The target is a bacterial inorganic pyrophosphatase: MSQFSIYCKDKLVGHSKLESSDPPMGVAFGDFIPNNTYEDVKPEIVVSYGHQEHLELKVFTESGKQIPCIAVAIQDNTAELPEWLIVEVLGIPYPEYEEIFPQHVEAYKNKFKK

The starting nanobody, numbered sequentially rather than by an antibody scheme: QVQLQESGGGLVQAGGSLRLSCAASGSRLRLYLMGWYRQAPGKEREFVAGILGFGITDYADSVKGRFTISRDNAKNTVYLQMNSLKPEDTAVYYCAVPKDTTGIGGFRLGEDYAYWGQGTQVTVSS

Every structure and outcome here is a computed prediction, untested by experiment.

## Candidate 1

We change the binder's Arg28 to Lys, Leu52 to Arg, Gly103 to Ala and Gly105 to Ser. The candidate ranks better and becomes our reference. Lys28 adds a salt bridge to target Asp31, and Arg52 forms one with target Asp22, where leucine only grazed target Met25. In CDR3, Ala103 gives up glycine's hydrogen bonds to target Ser21 but packs against target Ala107 and Tyr108, while Ser105 rests on target Phe112. Complementary charge and fuller packing may both help, though we cannot separate them.

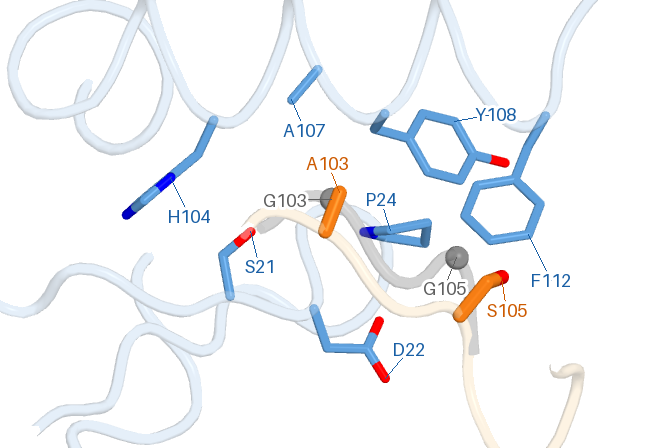
Gly103 to Ala and Gly105 to Ser near target Ser21, Ala107, Tyr108 and Phe112, with old side chains gray, new ones orange and target residues blue. The close-ups each come from a single predicted structure, whose polar contacts are dashed; the text follows the consensus of the predictions, so the two can differ.

## Candidate 2

Next, all in CDR3, come Asp100 to Ser, Thr102 to Asp, Ser105 to Ala and Arg108 to Ser. Predicted affinity falls sharply, and no reliable pose emerges. In the reference, Asp100 forms a salt bridge with target Lys111, which serine cannot do. That loss is one possible cause among several.

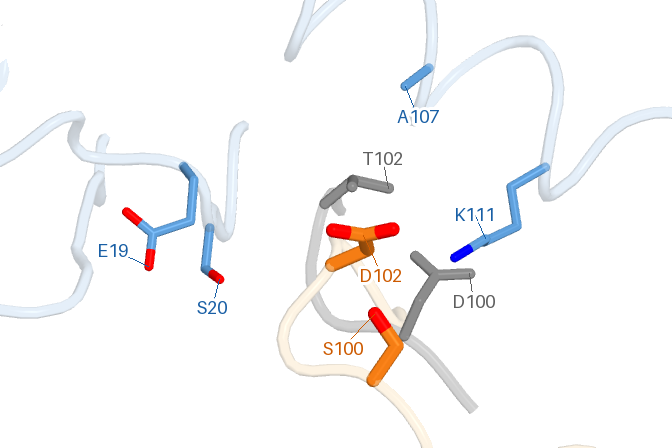
Thr102 to Asp and Asp100 to Ser, with target Glu19, Ser20 and Lys111.

## Candidate 3

In CDR1, Leu29 to Tyr is predicted to be very harmful, leaving the binder's placement uncertain. Leucine lies against target Glu19, Phe29, Gly30 and Ile86, and there may be no room for an aromatic ring.

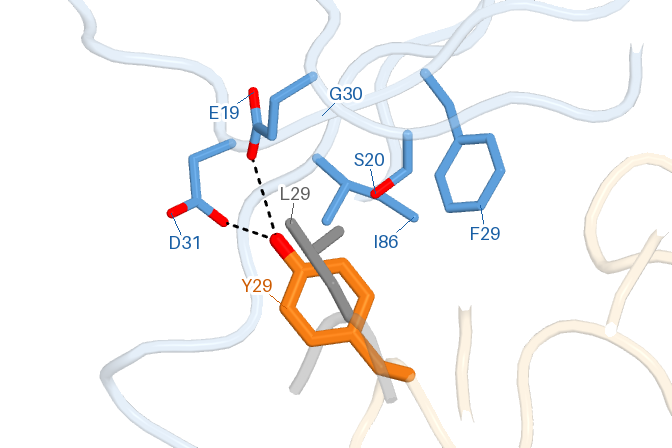
Leu29 to Tyr among target Glu19, Phe29, Gly30 and Ile86.

## Candidate 4

With Thr101 to Ser, the design ranks far worse and has no dependable pose. Threonine hydrogen-bonds to target Ser20, pairs backbones with target Ser21 and packs on target Phe29. Serine keeps the hydroxyl, so the missing methyl probably matters, for packing or for holding the loop's shape.

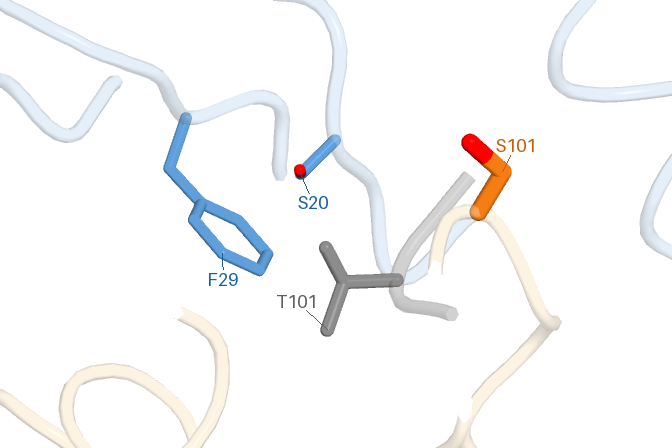
Thr101 to Ser, overlaid on the reference pose, with target Ser20 and Phe29.

## Candidate 5

Now take Thr102 to Tyr and Ala103 to Trp. Predicted affinity drops steeply, without a convincing complex. The original residues sit close to the target, Thr102 bonding through its backbone to Ser21 and His104, and Ala103 touching the helix at Ala107 and Tyr108. Large rings plausibly crowd this space.

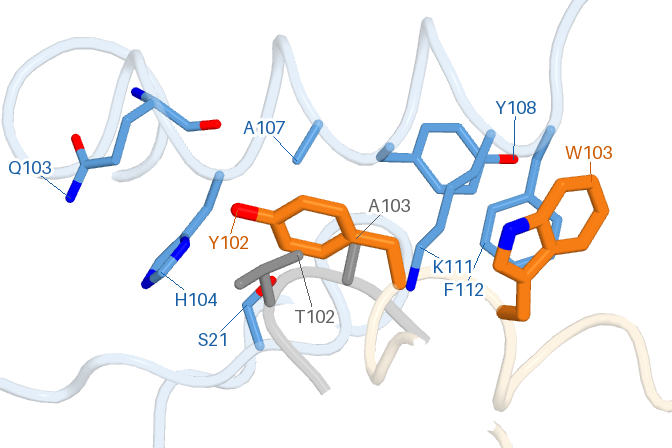
Ala103 to Trp and Thr102 to Tyr, overlaid on the reference pose, near target Ser21, His104, Ala107 and Tyr108.

## Candidate 6

Pairing Phe54 to Ser with Arg108 to Val ranks worse. In CDR2, Ser54 keeps the backbone hydrogen bond to target Tyr49 but loses the ring's packing on target Ala73, Glu88 and Leu90. Binder position 108 hardly reaches the target either way, so the lost ring is the likelier cause.

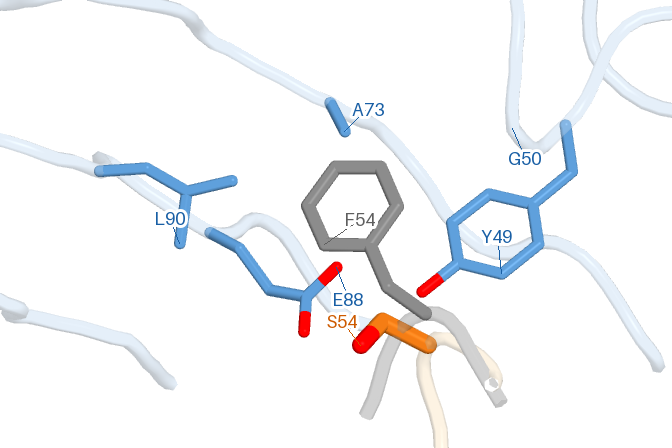
Phe54 to Ser, with target Tyr49, Ala73, Glu88 and Leu90.

## Candidate 7

Here we combine Lys28 to Tyr, Gly53 to Tyr, Phe54 to Lys and Tyr113 to Trp. The set is predicted to be very harmful, and the pose is unresolved. It removes the charge that pairs with target Asp31 and replaces a well-packed ring with a charged chain, but no single substitution can take the blame.

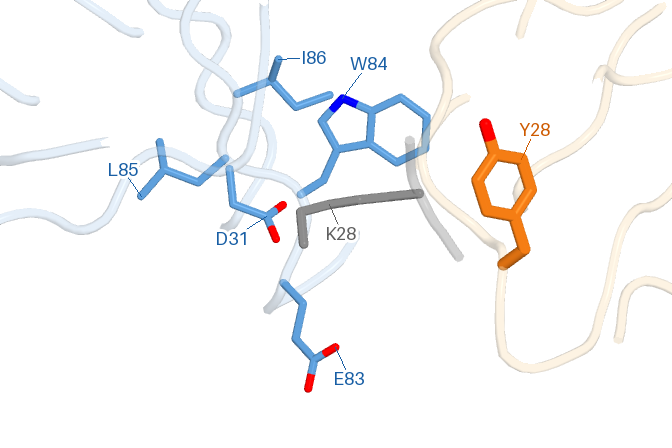
Lys28 to Tyr, overlaid on the reference pose, with target Asp31, Glu83, Trp84 and Ile86.

## Candidate 8

We return to CDR1 with Leu29 to Ser. Predicted affinity rises, giving us a new reference. Serine abandons leucine's packing and only brushes target Leu81, while binder Lys28 lets go of target Glu83 and Trp84. Binder Arg30, however, gains a salt bridge to target Asp31 and packs on target Trp84 and Ile86. A small residue at 29 seems to let the loop rearrange, so the benefit appears at its neighbour.

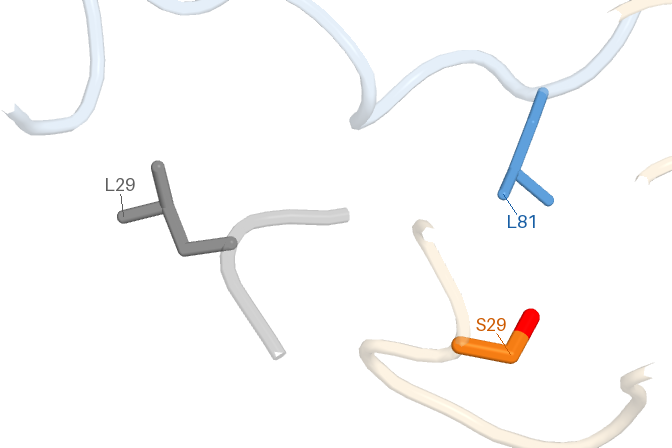
Leu29 to Ser, with the old binder overlaid on the new pose, near target Leu81.

## Candidate 9

The candidate carrying Arg30 to Leu and Thr102 to His ranks worse. His102 preserves the backbone bonds to target Ser21, whereas Leu30 holds no lasting contact. Losing arginine's salt bridge to target Asp31, and its hydrogen bond to the backbone of target Glu83, probably accounts for the decline.

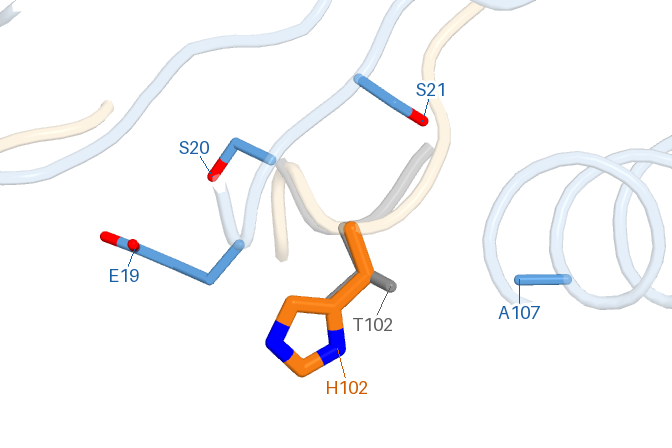
Thr102 to His beside target Glu19, Ser20 and Ser21.

## Candidate 10

For Leu31 to Trp, predicted affinity falls a long way. Leucine skims target Trp84, and the larger tryptophan finds no stable contact. Binder Phe54 also loses its hydrogen bond to target Tyr49 and its packing on target Ala73, suggesting a disturbance that spreads beyond CDR1.

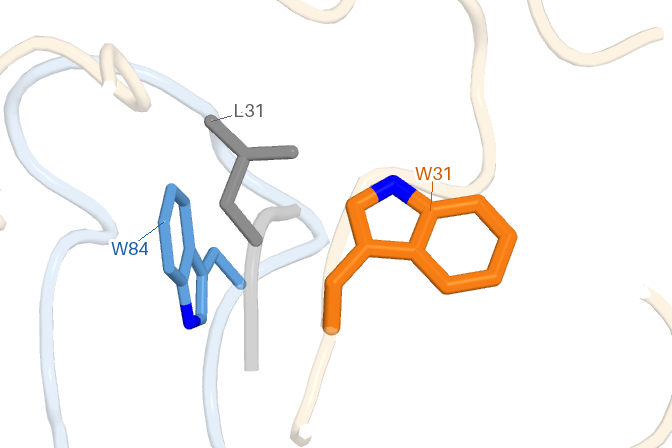
Leu31 to Trp near target Trp84.

## Candidate 11

Now Leu31 to Trp comes together with Tyr113 to Asp. This ranks far better, and both substitutions enter the reference. Trp31 now packs on target Trp84, binder Phe54 gains a backbone hydrogen bond to target Glu88, and framework Arg71 bonds to target Gln75. Like tyrosine, Asp113 lies against target Lys111; its charge may suit that neighbour, although no salt bridge appears.

Comparison with candidate 10 shows that Asp113 makes the difference when Trp31 is present. We have not seen it alone, and the contacts do not explain why these distant positions are coupled.

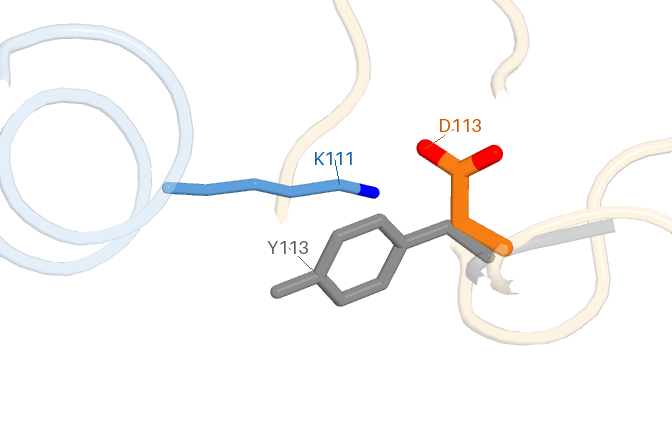
Tyr113 to Asp beside target Lys111.

## Candidate 12

We try Arg30 to Lys, Gly53 to Asp, Ile56 to Val and Thr102 to Arg. Together they are predicted to be very harmful, with no trustworthy pose. Lysine may not reproduce arginine's bonds to target Asp31 and Glu83, and Asp53 could be repelled by target Glu88. Both remain guesses.

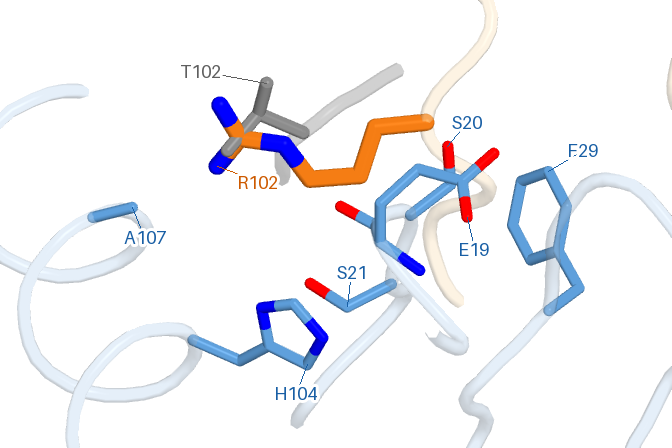
Thr102 to Arg, overlaid on the reference pose, near target Glu19, Ser21 and His104.

## Candidate 13

On its own, Asp100 to Gln ranks far worse and leaves the binding mode unclear. In this reference, aspartate makes only glancing contact with target Lys111, so direct contacts explain little. It may support the shape of CDR3 or supply useful negative charge.

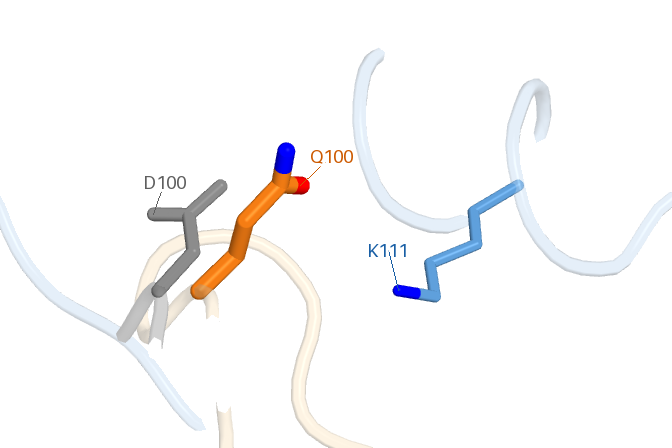
Asp100 to Gln near target Lys111.

## Candidate 14

With Ser29 to Arg, Arg30 to Asn, Gly55 to Ala and Ile104 to Thr, predicted affinity falls markedly. Arg29 makes salt bridges to target Glu19 and Asp31, but Asn30 loses arginine's hold. Thr104 gains a hydrogen bond to target Asp22 while giving up packing on target Phe29, and binder Phe54 withdraws from target Val72 and Glu88. The new polar contacts apparently cannot repay these losses.

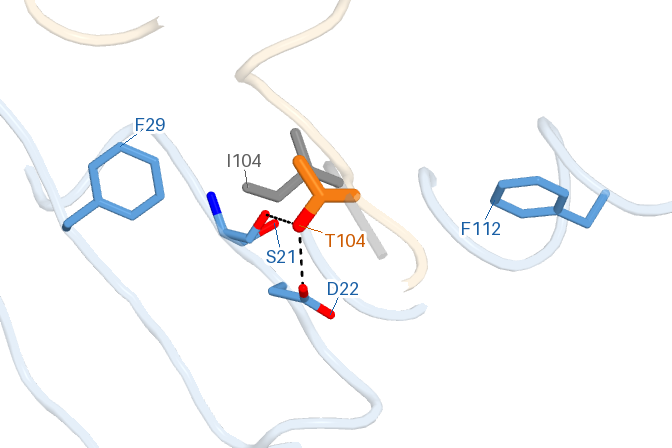
Ile104 to Thr, with target Ser21, Asp22 and Phe29.

## Candidate 15

The next set is Ile56 to Val, Ile104 to Leu, Gly106 to Asn and Asp113 to Gly. It ranks far worse, and the model cannot place it reliably. In the reference, Ile104 packs on target Phe29 and the backbone of Gly106 bonds to target Asp22. Altering either could distort CDR3, and the loss of Asp113 may also count.

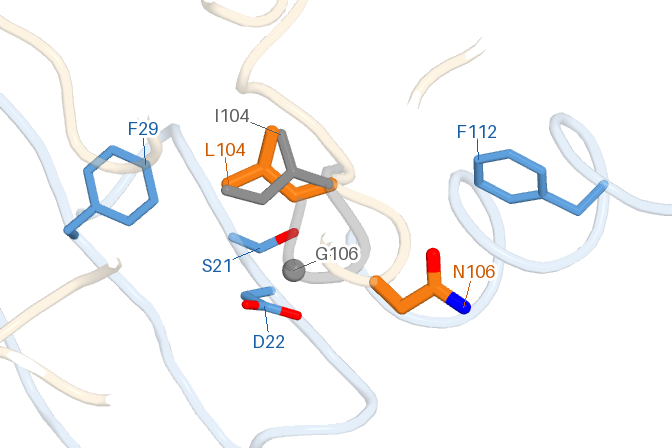
Ile104 to Leu and Gly106 to Asn, near target Ser21, Asp22 and Phe29.

## Candidate 16

At the edge of CDR1, Ser27 to Tyr is predicted to be strongly harmful. Serine only grazes target Leu81 and Glu83, and tyrosine makes no consistent contact. Binder Arg30 slips off target Trp84 and binder Ile104 off target Phe29, so the bulk may shift the whole binder.

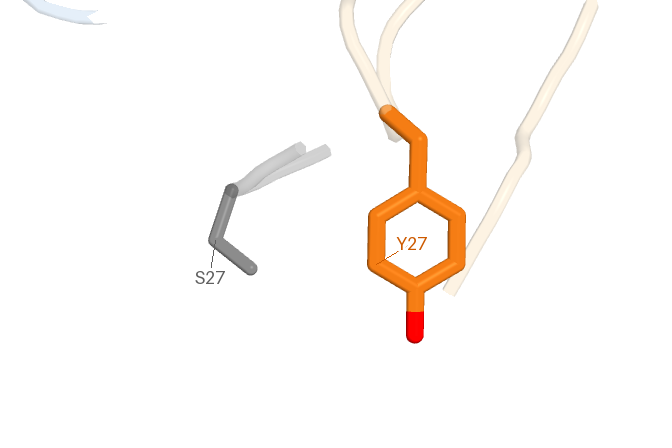
Ser27 to Tyr, with the old binder overlaid on the new pose and no target residue close enough to draw.

## Candidate 17

Trp31 to Ile with Arg52 to Lys lowers predicted affinity. Ile31 still touches target Trp84, and Lys52 keeps the salt bridge to target Asp22 but loses packing on target Met25. Although binder Tyr32 gains contacts, binder Arg30 loses target Glu83 and Trp84. Similar chemistry in a different shape may not support the same fit.

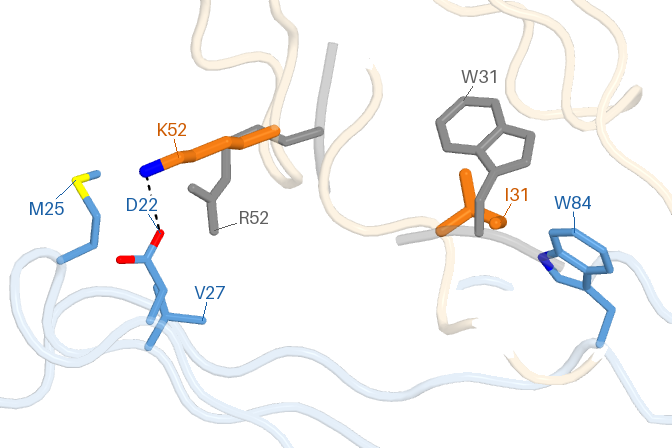
Arg52 to Lys and Trp31 to Ile, with target Asp22, Met25 and Trp84.

## What the target wants

The best design is candidate 11, which ranks far better than the start and has a confidently predicted interface: QVQLQESGGGLVQAGGSLRLSCAASGSKSRWYLMGWYRQAPGKEREFVAGIRGFGITDYADSVKGRFTISRDNAKNTVYLQMNSLKPEDTAVYYCAVPKDTTAISGFRLGEDDAYWGQGTQVTVSS

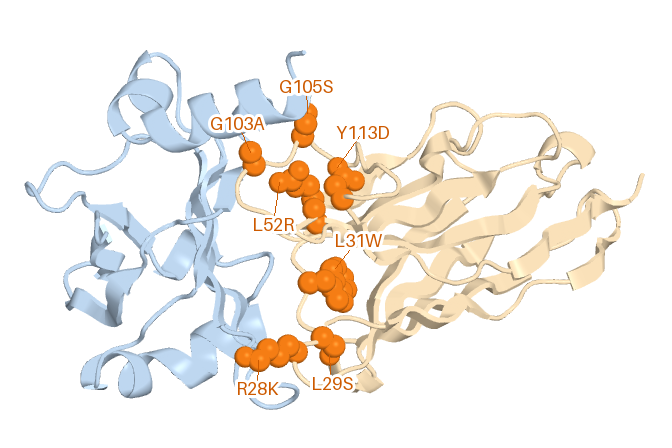
The final complex, with the target pale blue, the binder pale orange and side chains that differ from the start as orange spheres.

The predictions favor a CDR3 whose backbone bonds to target Ser21 and Asp22, with Thr101 and Ile104 covering target Phe29. Small residues at binder positions 103 and 105 fit against the target helix bearing Tyr108 and Phe112. Keep the binder's Asp100 and Asp113, both near target Lys111.

In the other loops, the predictions favor Arg30 facing target Asp31, Arg52 facing target Asp22, and an aromatic Phe54 on the target strands around Ala73 and Leu90. Binder Trp31 suits target Trp84, but is favored only alongside Asp113.

Avoid bulk at binder positions 27 and 29, and large rings at 102 and 103 together. Be wary even of conservative swaps in CDR3, and judge each substitution by what happens across the whole interface.